A lone tryptophan, set in a helix among glutamates, marks the binding site on this phosphopantetheine--protein transferase domain protein from Erysipelotrichaceae. The rest of the site mixes serines with hydrophobic and charged side chains, and the binder is a 122-residue nanobody (VHH).

Target sequence: MIGTDIFKINRISLKESLASSILTGDEWEEYRCLRNDEQKKVYLATHFCAKEAIFKATQDQQYLSYEILHKENGSPYVKNHPEIEISISHDGEYVVSFVYIQEK

Starting nanobody: QVQLQESGGGLVQAGGSLRLSCTTSGFTSSINRLSWFRQAPGEEREFVGAIATQGDTTYYADSVKGRFTISRDNAKNTFYLQMNSLKTEDTAVYYCAAMVIRRETREFLEYWGQGTQVTVSS

Structure prediction before any mutation:
């Protein structure tokens, strides 16, 4: 199964309840330590876009079921979901996410 | 008309317990998340915890883990924050907030209650 999403970063408003709706506990801790609002917008947009790509591949609407973290080399992964392969890029105004789930 | 109304705040001694309620009304779309926040005077608003309405998965800030529990009663359109082992540092105005995410239009609709005061005395 394949999922993809593209998202314009400036659609994110820094609403307190939005972050709590999208981010898990560990993601929230990373988010709150970011230096400025621009970094916080990019973080939320990236995680929303990635979780939308996961939704398109899984049909699971639950944002907090998927925790997106980074390996030592900086590449993203979905904690406790080794079946989900994910790639995320952003440039300028946009984030793109691609999700692949191998089926038997 | 969408409304969130908190209740159950008050004065309680340290070590005590208190249960806050957040009653929801007027929502035409499903609430994606209900979150609890708190704000002490002169402080920034702080995340306390949230419940995902589908699946009832709960999440808590480290400062309250093991002491606070979020739950809901769909029949009463009410969400609860059970606060145990209260500390003076828990003194704040507590707010519930609802997020409705419309995936098709990418709209993020945020609704807040008016807040309820919790005062923990030593």
């Amino acid at each position: 199964m394949i999922g993809t999403d593209i998202f314009k970063i400036n659609r994110i408003s820094l609403k307190e309840s939005l972050a709590s709706s999208i981010l898990t506990g560990d993601e929230w801790e990373e988010y709150r330590c970011l230096r400025n609002d621009e970094q916080k917008k990019v973080y939320l947009a990236t995680h929303f876009c990635a979780k939308e790509a996961i939704f398109k591949a899984t049909q699971d609407q639950q944002y907090l079921s998927y925790e997106i973290l980074h390996k030592e080399n900086g590449s993203p992964y979905v904690k406790n979901h080794p079946e989900i392969e994910i790639s995320i890029s952003h440039d300028g105004e946009y984030v793109v996410s691609f999700v692949y789930i191998q089926e038997k | 008309q969408v409304q969130l109304q908190e209740s159950g705040g008050g004065l309680v001694q340290a070590g005590g317990s208190l249960r806050l309620s957040c009653t929801t009304s007027g929502f035409t779309s499903s609430i994606n998340r209900l979150s609890w926040f708190r704000q002490a005077p002169g402080e920034e608003r702080e995340f306390v915890g949230a419940i995902a309405t589908q699946g009832d998965t709960t999440y808590y800030a480290d400062s309250v883990k093991g002491r606070f529990t979020i739950s809901r009663d769909n029949a009463k359109n009410t969400f609860y924050l059970q606060m145990n082992s209260l500390k003076t540092e828990d003194t704040a105005v507590y707010y519930c907030a609802a997020m409705v995410i419309r995936r098709e239009t990418r709209e993020f609709l945020e609704y807040w209650g008016q807040g309820t005061q919790v005062t923990v005395s030593s």

All structures here are computed models, so every effect on binding is a prediction, not a measurement. Numbering runs sequentially along each chain and follows no antibody scheme.

The first trial makes E110D in CDR3 of the starting design. The binder's Glu110 lies against target Lys15 and Ser17, hydrogen-bonding to Ser17 and to the backbone of Glu16 and Ser17. With E110D, predicted affinity rises, and the variant becomes the current lead. Asp110 trades those hydrogen bonds for a salt bridge to target Lys15, and binder Gln54, Ile101 and Thr105 pick up contacts. The shorter acid may pair better with the lysine in this setting.

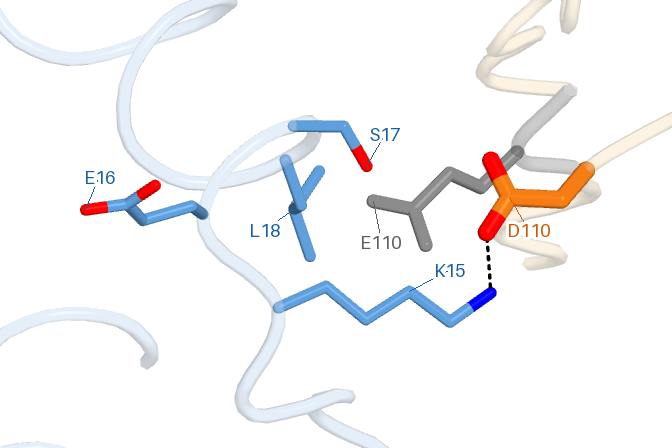
E110D beside target Lys15, Glu16, Ser17 and Leu18, with the old side chain gray, the new one orange and target residues blue. Throughout, dashed lines are the polar contacts of just the one model drawn; the discussion ignores those that don't recur across predictions.

R106V replaces a CDR3 arginine that forms a salt bridge with target Asp5, hydrogen-bonds to the Ile6 backbone and rests on Phe7, Arg11 and Phe48, near the like charge of Lys56. The change seems to hurt modeled binding badly. The variant cannot be placed reliably on the target, so loss of the arginine's polar anchoring is only a plausible cause.

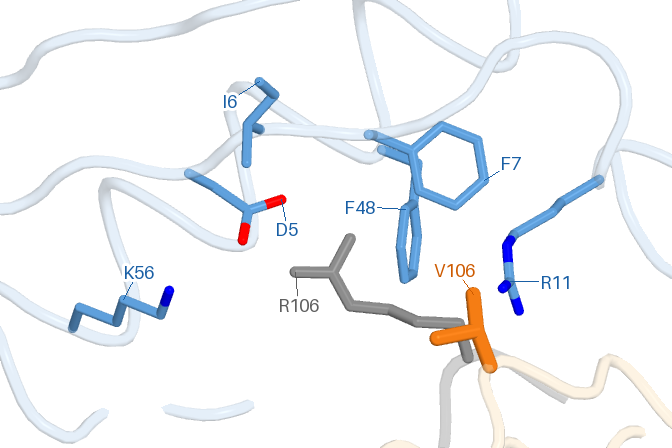
R106V with target Asp5, Ile6, Phe7, Arg11, Phe48 and Lys56.

Q54E/M99L alters two binder loops. In CDR2, Gln54 touches target Gln62 and hydrogen-bonds to the Tyr63 backbone; in CDR3, Met99 sits on target Ser17 and Leu18. Once both changes are made, binding is expected to decrease relative to the current lead. Glu54 adds contact with target Leu64 and Leu99 keeps the same partners, but binder Ile101 leaves target Leu18 and binder Arg106 leaves target Phe48. Looser CDR3 packing may be the cost, though neither change can be singled out.

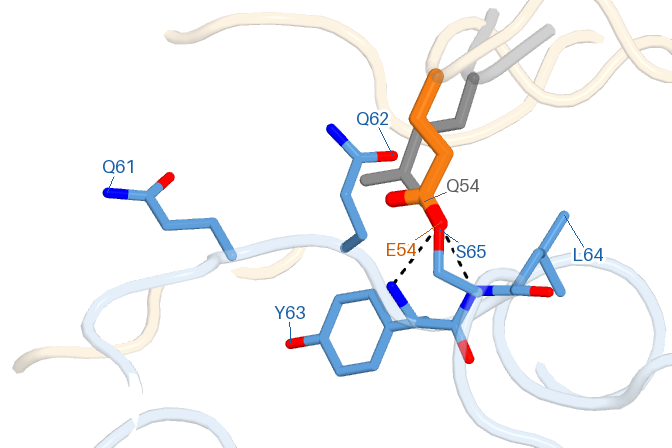
Q54E with the target stretch from Gln61 to Ser65.

N32S/Q54E combines the same change at Gln54 with one in CDR1, where Asn32 only grazes target Ser21 and Tyr63. This variant is predicted to bind less strongly than the current lead. Ser32 has no lasting contact, while Glu54 keeps the glutamine's partners. Shortening residue 32 may matter, but so faint a contact explains little.

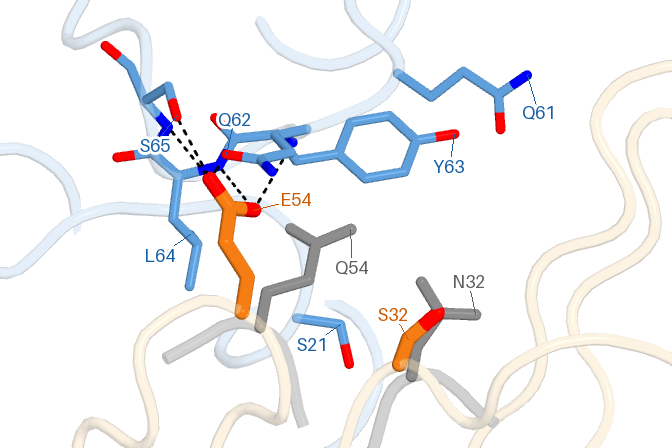
N32S/Q54E with target Ser21 and Gln61 through Ser65.

Q54E alone puts a charge on the binder side chain beside target Gln62 and the Tyr63 backbone. Relative to the current lead, computed binding is about unchanged, and Gln54 stays. Glu54 hydrogen-bonds to the backbone of target Tyr63, Leu64 and Ser65, a gain perhaps offset by the cost of drawing a carboxylate out of water. The preceding two losses therefore seem to involve the accompanying changes, alone or in combination with Q54E.

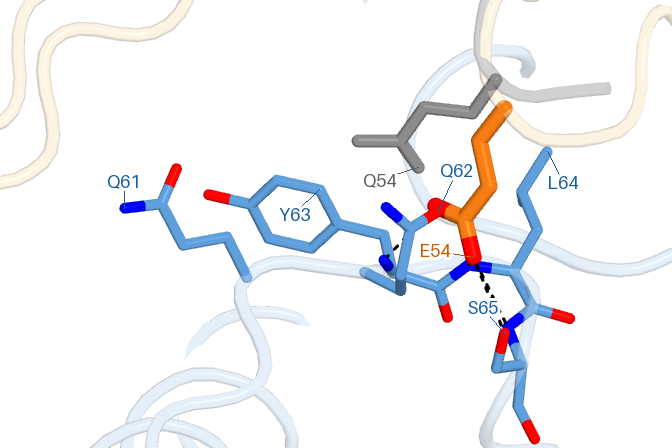
Q54E with target Gln61, Gln62, Tyr63, Leu64 and Ser65.

Q54R/D110E puts a positive charge at that same spot by target Gln62 and lengthens the binder acid paired with target Lys15. With these changes, predicted affinity falls. The model settles on no dependable arrangement of the complex, so contacts cannot show which change is responsible.

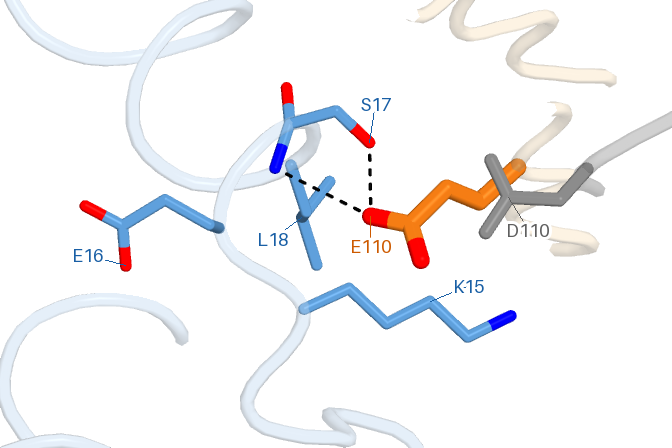
D110E with target Lys15, Glu16, Ser17 and Leu18.

R33S shortens a CDR1 arginine that lies on the target helix at Ser17 and Ser20 and hydrogen-bonds to the latter. The change appears to help predicted binding greatly, and it joins Asp110 in the current lead. Ser33 hydrogen-bonds to target Ser20, Ser21 and the Ser17 backbone. Binder Asn32 now meets target Ser21, and framework Phe47 meets target Trp28. A small hydroxyl side chain probably lets the nanobody settle closer to this serine-rich helix.

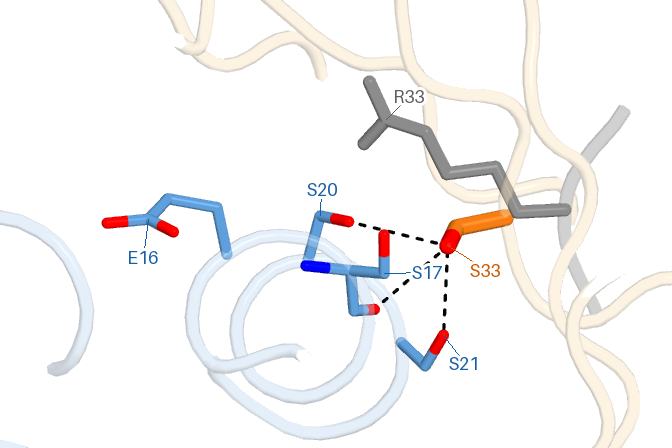
R33S with target Glu16, Ser17, Ser20 and Ser21.

Q54S trims the CDR2 glutamine, which now lies against target Gln62 and Leu64 and hydrogen-bonds to Gln62, Ser65 and the Leu64 backbone. With serine in place, binding is expected to drop below that of the current lead. Ser54 merely brushes target Gln62, and binder Ser33 loses hydrogen bonds, although the framework gains contact with target Glu16. Serine is probably too short to span the gap.

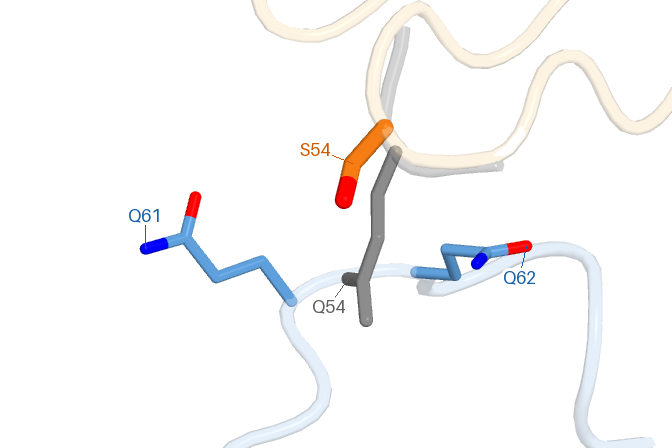
Q54S with target Gln61 and Gln62, the old binder overlaid on the new pose.

M99L, now by itself, replaces the CDR3 methionine resting on target Ser17 and Leu18. The variant is predicted to bind about as strongly as the current lead, which keeps Met99. Leu99 touches the same target residues, suggesting that a similarly sized hydrophobic side chain can serve in this background.

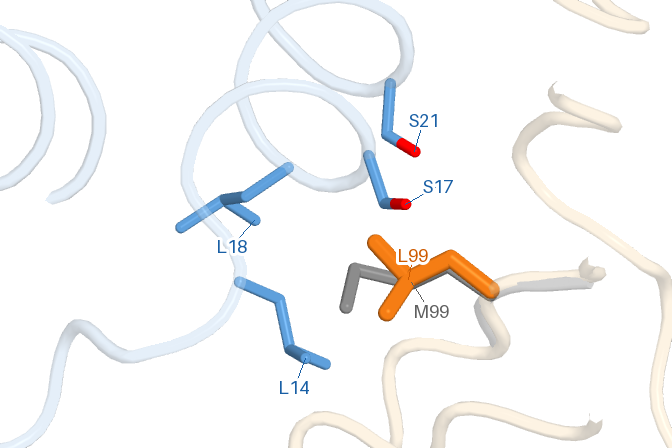
M99L with target Leu14, Ser17, Leu18 and Ser21.

I101D puts an acid in place of the CDR3 isoleucine that leans on target Tyr63. Against the current lead, computed binding deteriorates sharply. No trustworthy pose emerges, but the nearby target residues include Leu18, Ile22 and Phe48, and burying a charge among them is likely to be costly.

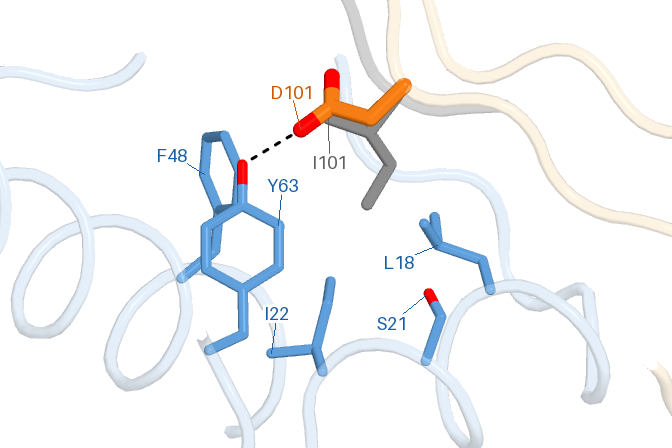
I101D with target Leu18, Ser21, Ile22, Phe48 and Tyr63.

R106L returns to the CDR3 arginine, which pairs with target Asp5 and hydrogen-bonds to the Ile6 backbone and, through its own backbone, to Arg11. It also sits near the positive charges of target Arg11 and Lys56. With R106L, modeled affinity falls. Leu106 lies against target Phe7, Arg11 and Phe48, but the polar links are gone, the nanobody shifts and its Ser33 loses hydrogen bonds. As with valine, a hydrophobic side chain seems unable to replace the arginine's anchoring.

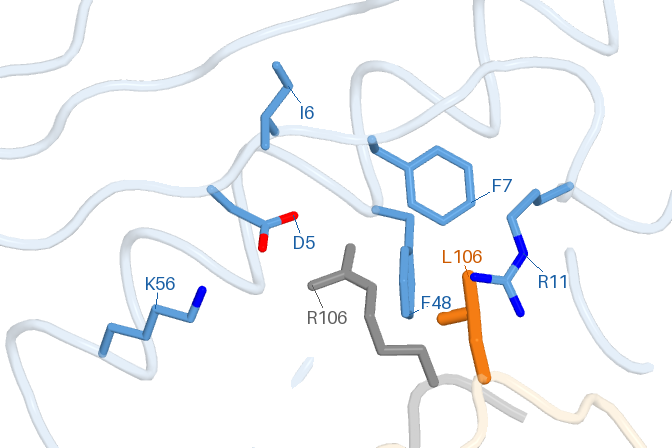
R106L with target Asp5, Ile6, Phe7, Arg11, Phe48 and Lys56.

G55N/D110E adds a side chain at CDR2 Gly55, which has no consistent target contact, and restores glutamate at binder Asp110, which by now touches only target Leu14. The pair seems to help predicted binding, and both changes enter the current lead. Asn55 rests on target Leu64, while Glu110 forms a salt bridge with target Lys15 and a hydrogen bond to Ser17. Either change could supply the gain. Both acids can evidently reach the lysine in the models, so the preferred length may depend on the rest of the interface.

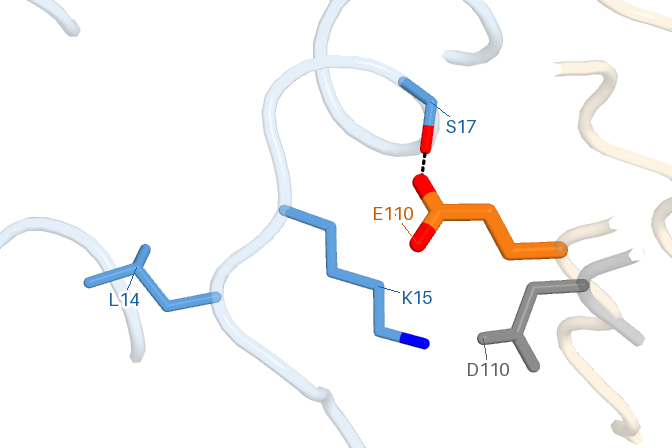
D110E with target Leu14, Lys15 and Ser17.

N55T/M99G changes the binder asparagine on target Leu64 and removes the methionine side chain from target Ser17 and Leu18. Once both are made, binding is expected to decrease from that of the current lead. Thr55 still touches target Leu64, but Gly99 hardly reaches the helix, and binder Glu110 loses its salt bridge. The space left by methionine is a likely cost, though the trial does not isolate it.

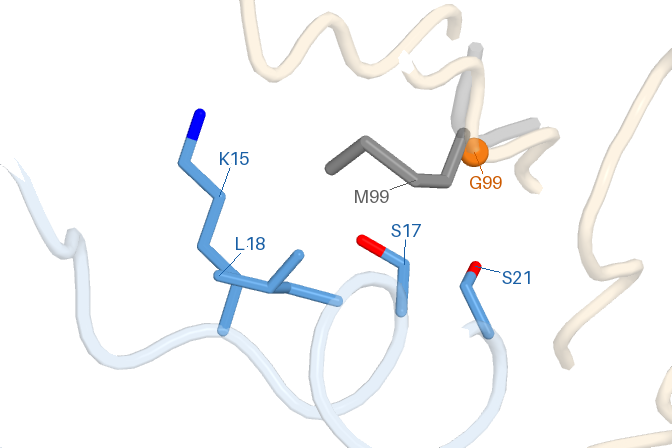
M99G with target Lys15, Ser17, Leu18 and Ser21.

S33T adds a methyl group to the CDR1 serine that hydrogen-bonds to target Ser20, Ser21 and the Ser17 backbone. The variant is predicted to bind more weakly than the current lead. Thr33 engages only target Ser21, and binder Asn32 and Asn55 lose their packing. The fit against the helix appears too close for a branched side chain.

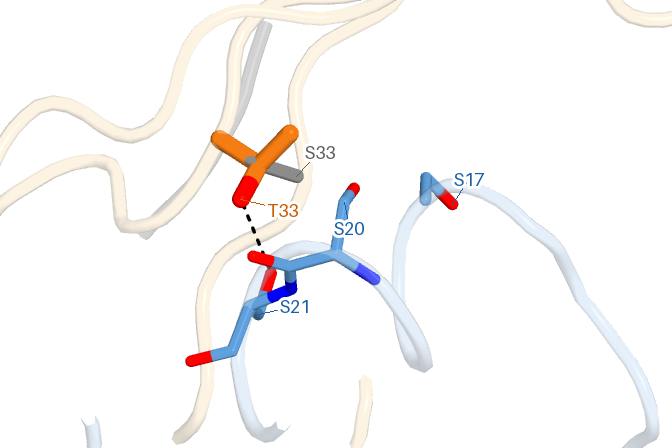
S33T with target Ser17, Ser20 and Ser21.

N55T/M99L again replaces binder Asn55, on target Leu64, and binder Met99, on target Ser17 and Leu18. Relative to the current lead, modeled binding deteriorates. Both new residues keep those partners, but binder Asn32 leaves target Ser21 and framework Phe37 leaves target Glu16. The earlier neutral result for M99L casts suspicion on Thr55, although it comes from a different lead.

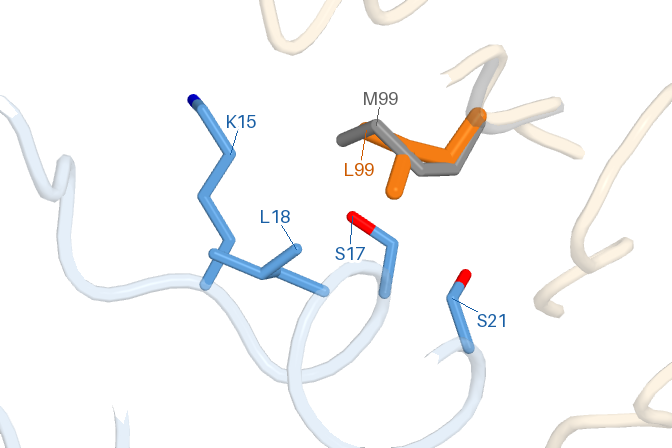
M99L with target Lys15, Ser17, Leu18 and Ser21.

M99I tries isoleucine at the CDR3 position covering target Ser17 and Leu18. With M99I, predicted affinity declines. Ile99 retains target Ser17 but not Leu18, and binder Asn32 and Phe37 again lose contact. Branching next to the backbone probably denies it the reach of methionine or leucine.

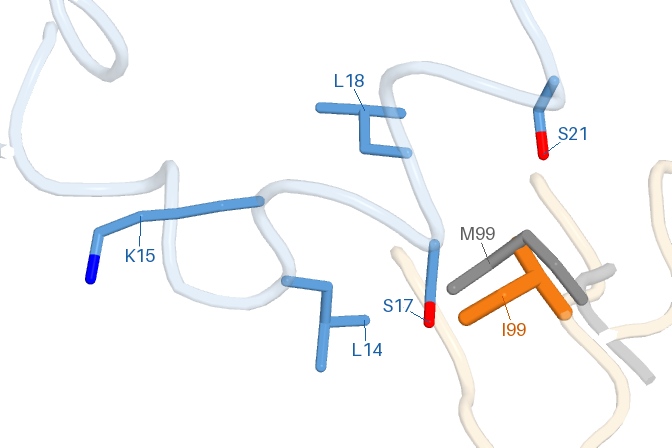
M99I with target Leu14, Lys15, Ser17, Leu18 and Ser21.

R103S shortens a CDR3 arginine that forms a salt bridge with target Glu52, lies along Phe55, Gln61 and Tyr63, and hydrogen-bonds to the Gln61 backbone. The change seems to matter little for computed binding, and Arg103 stays. Ser103 hydrogen-bonds to target Glu52 and Gln61, and binder Gln54 gains a bond to target Gln62. These may make up for the lost packing and charge pair.

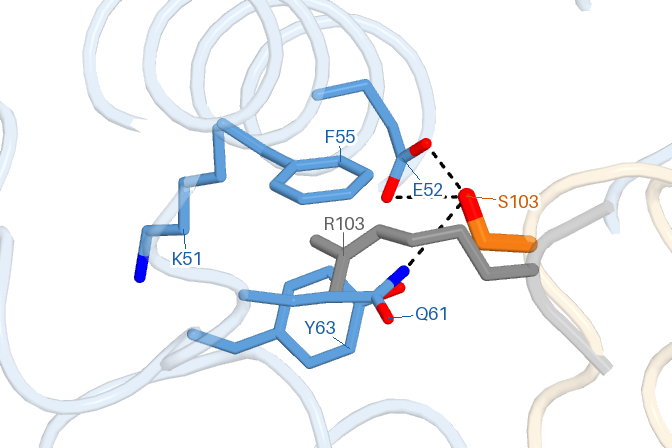
R103S with target Lys51, Glu52, Phe55, Gln61 and Tyr63.

The best design overall is the lead from the G55N/D110E trial. Because position 110 has returned to glutamate, it differs from the start only by R33S/G55N. It is predicted to bind far better than the start, and its interface is modeled with confidence.

Final nanobody: QVQLQESGGGLVQAGGSLRLSCTTSGFTSSINSLSWFRQAPGEEREFVGAIATQNDTTYYADSVKGRFTISRDNAKNTFYLQMNSLKTEDTAVYYCAAMVIRRETREFLEYWGQGTQVTVSS

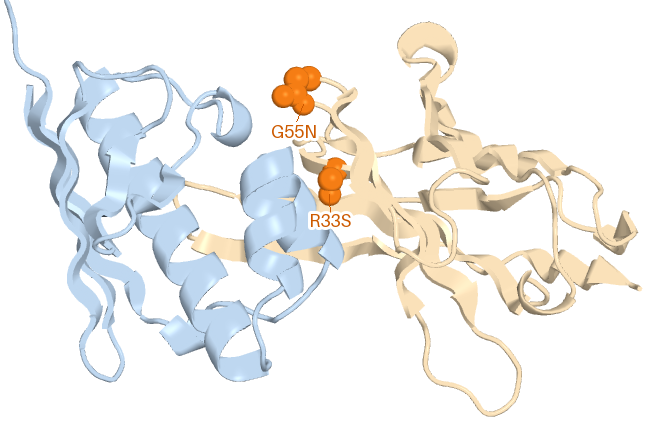
The whole final complex, with the target pale blue, the binder pale orange and the side chains that differ from the start as orange spheres.

The predictions favor, above all, a serine at binder position 33 to hydrogen-bond with the target helix at Ser17, Ser20 and Ser21. In CDR3 they favor Arg106 for target Asp5 and the neighboring backbone, hydrophobic Ile101 against target Leu18, Ile22 and Tyr63, and methionine, or possibly leucine, at 99 to reach target Leu18. Either acid at binder position 110 can pair with target Lys15, and binder position 103 accepts serine as well as arginine. Binder Phe108 covers target Phe7, Ile12, Leu18 and Phe48, though no trial tests it.

In CDR2, the models prefer the reach of glutamine or glutamate at 54, toward the target backbone around Leu64. Binder Asn55 fits alongside, but its benefit is seen only together with D110E. The binder changes they argue against are bulk or branching at 33, serine at 54, isoleucine and probably glycine at 99, an acid at 101, and an aliphatic side chain at 106.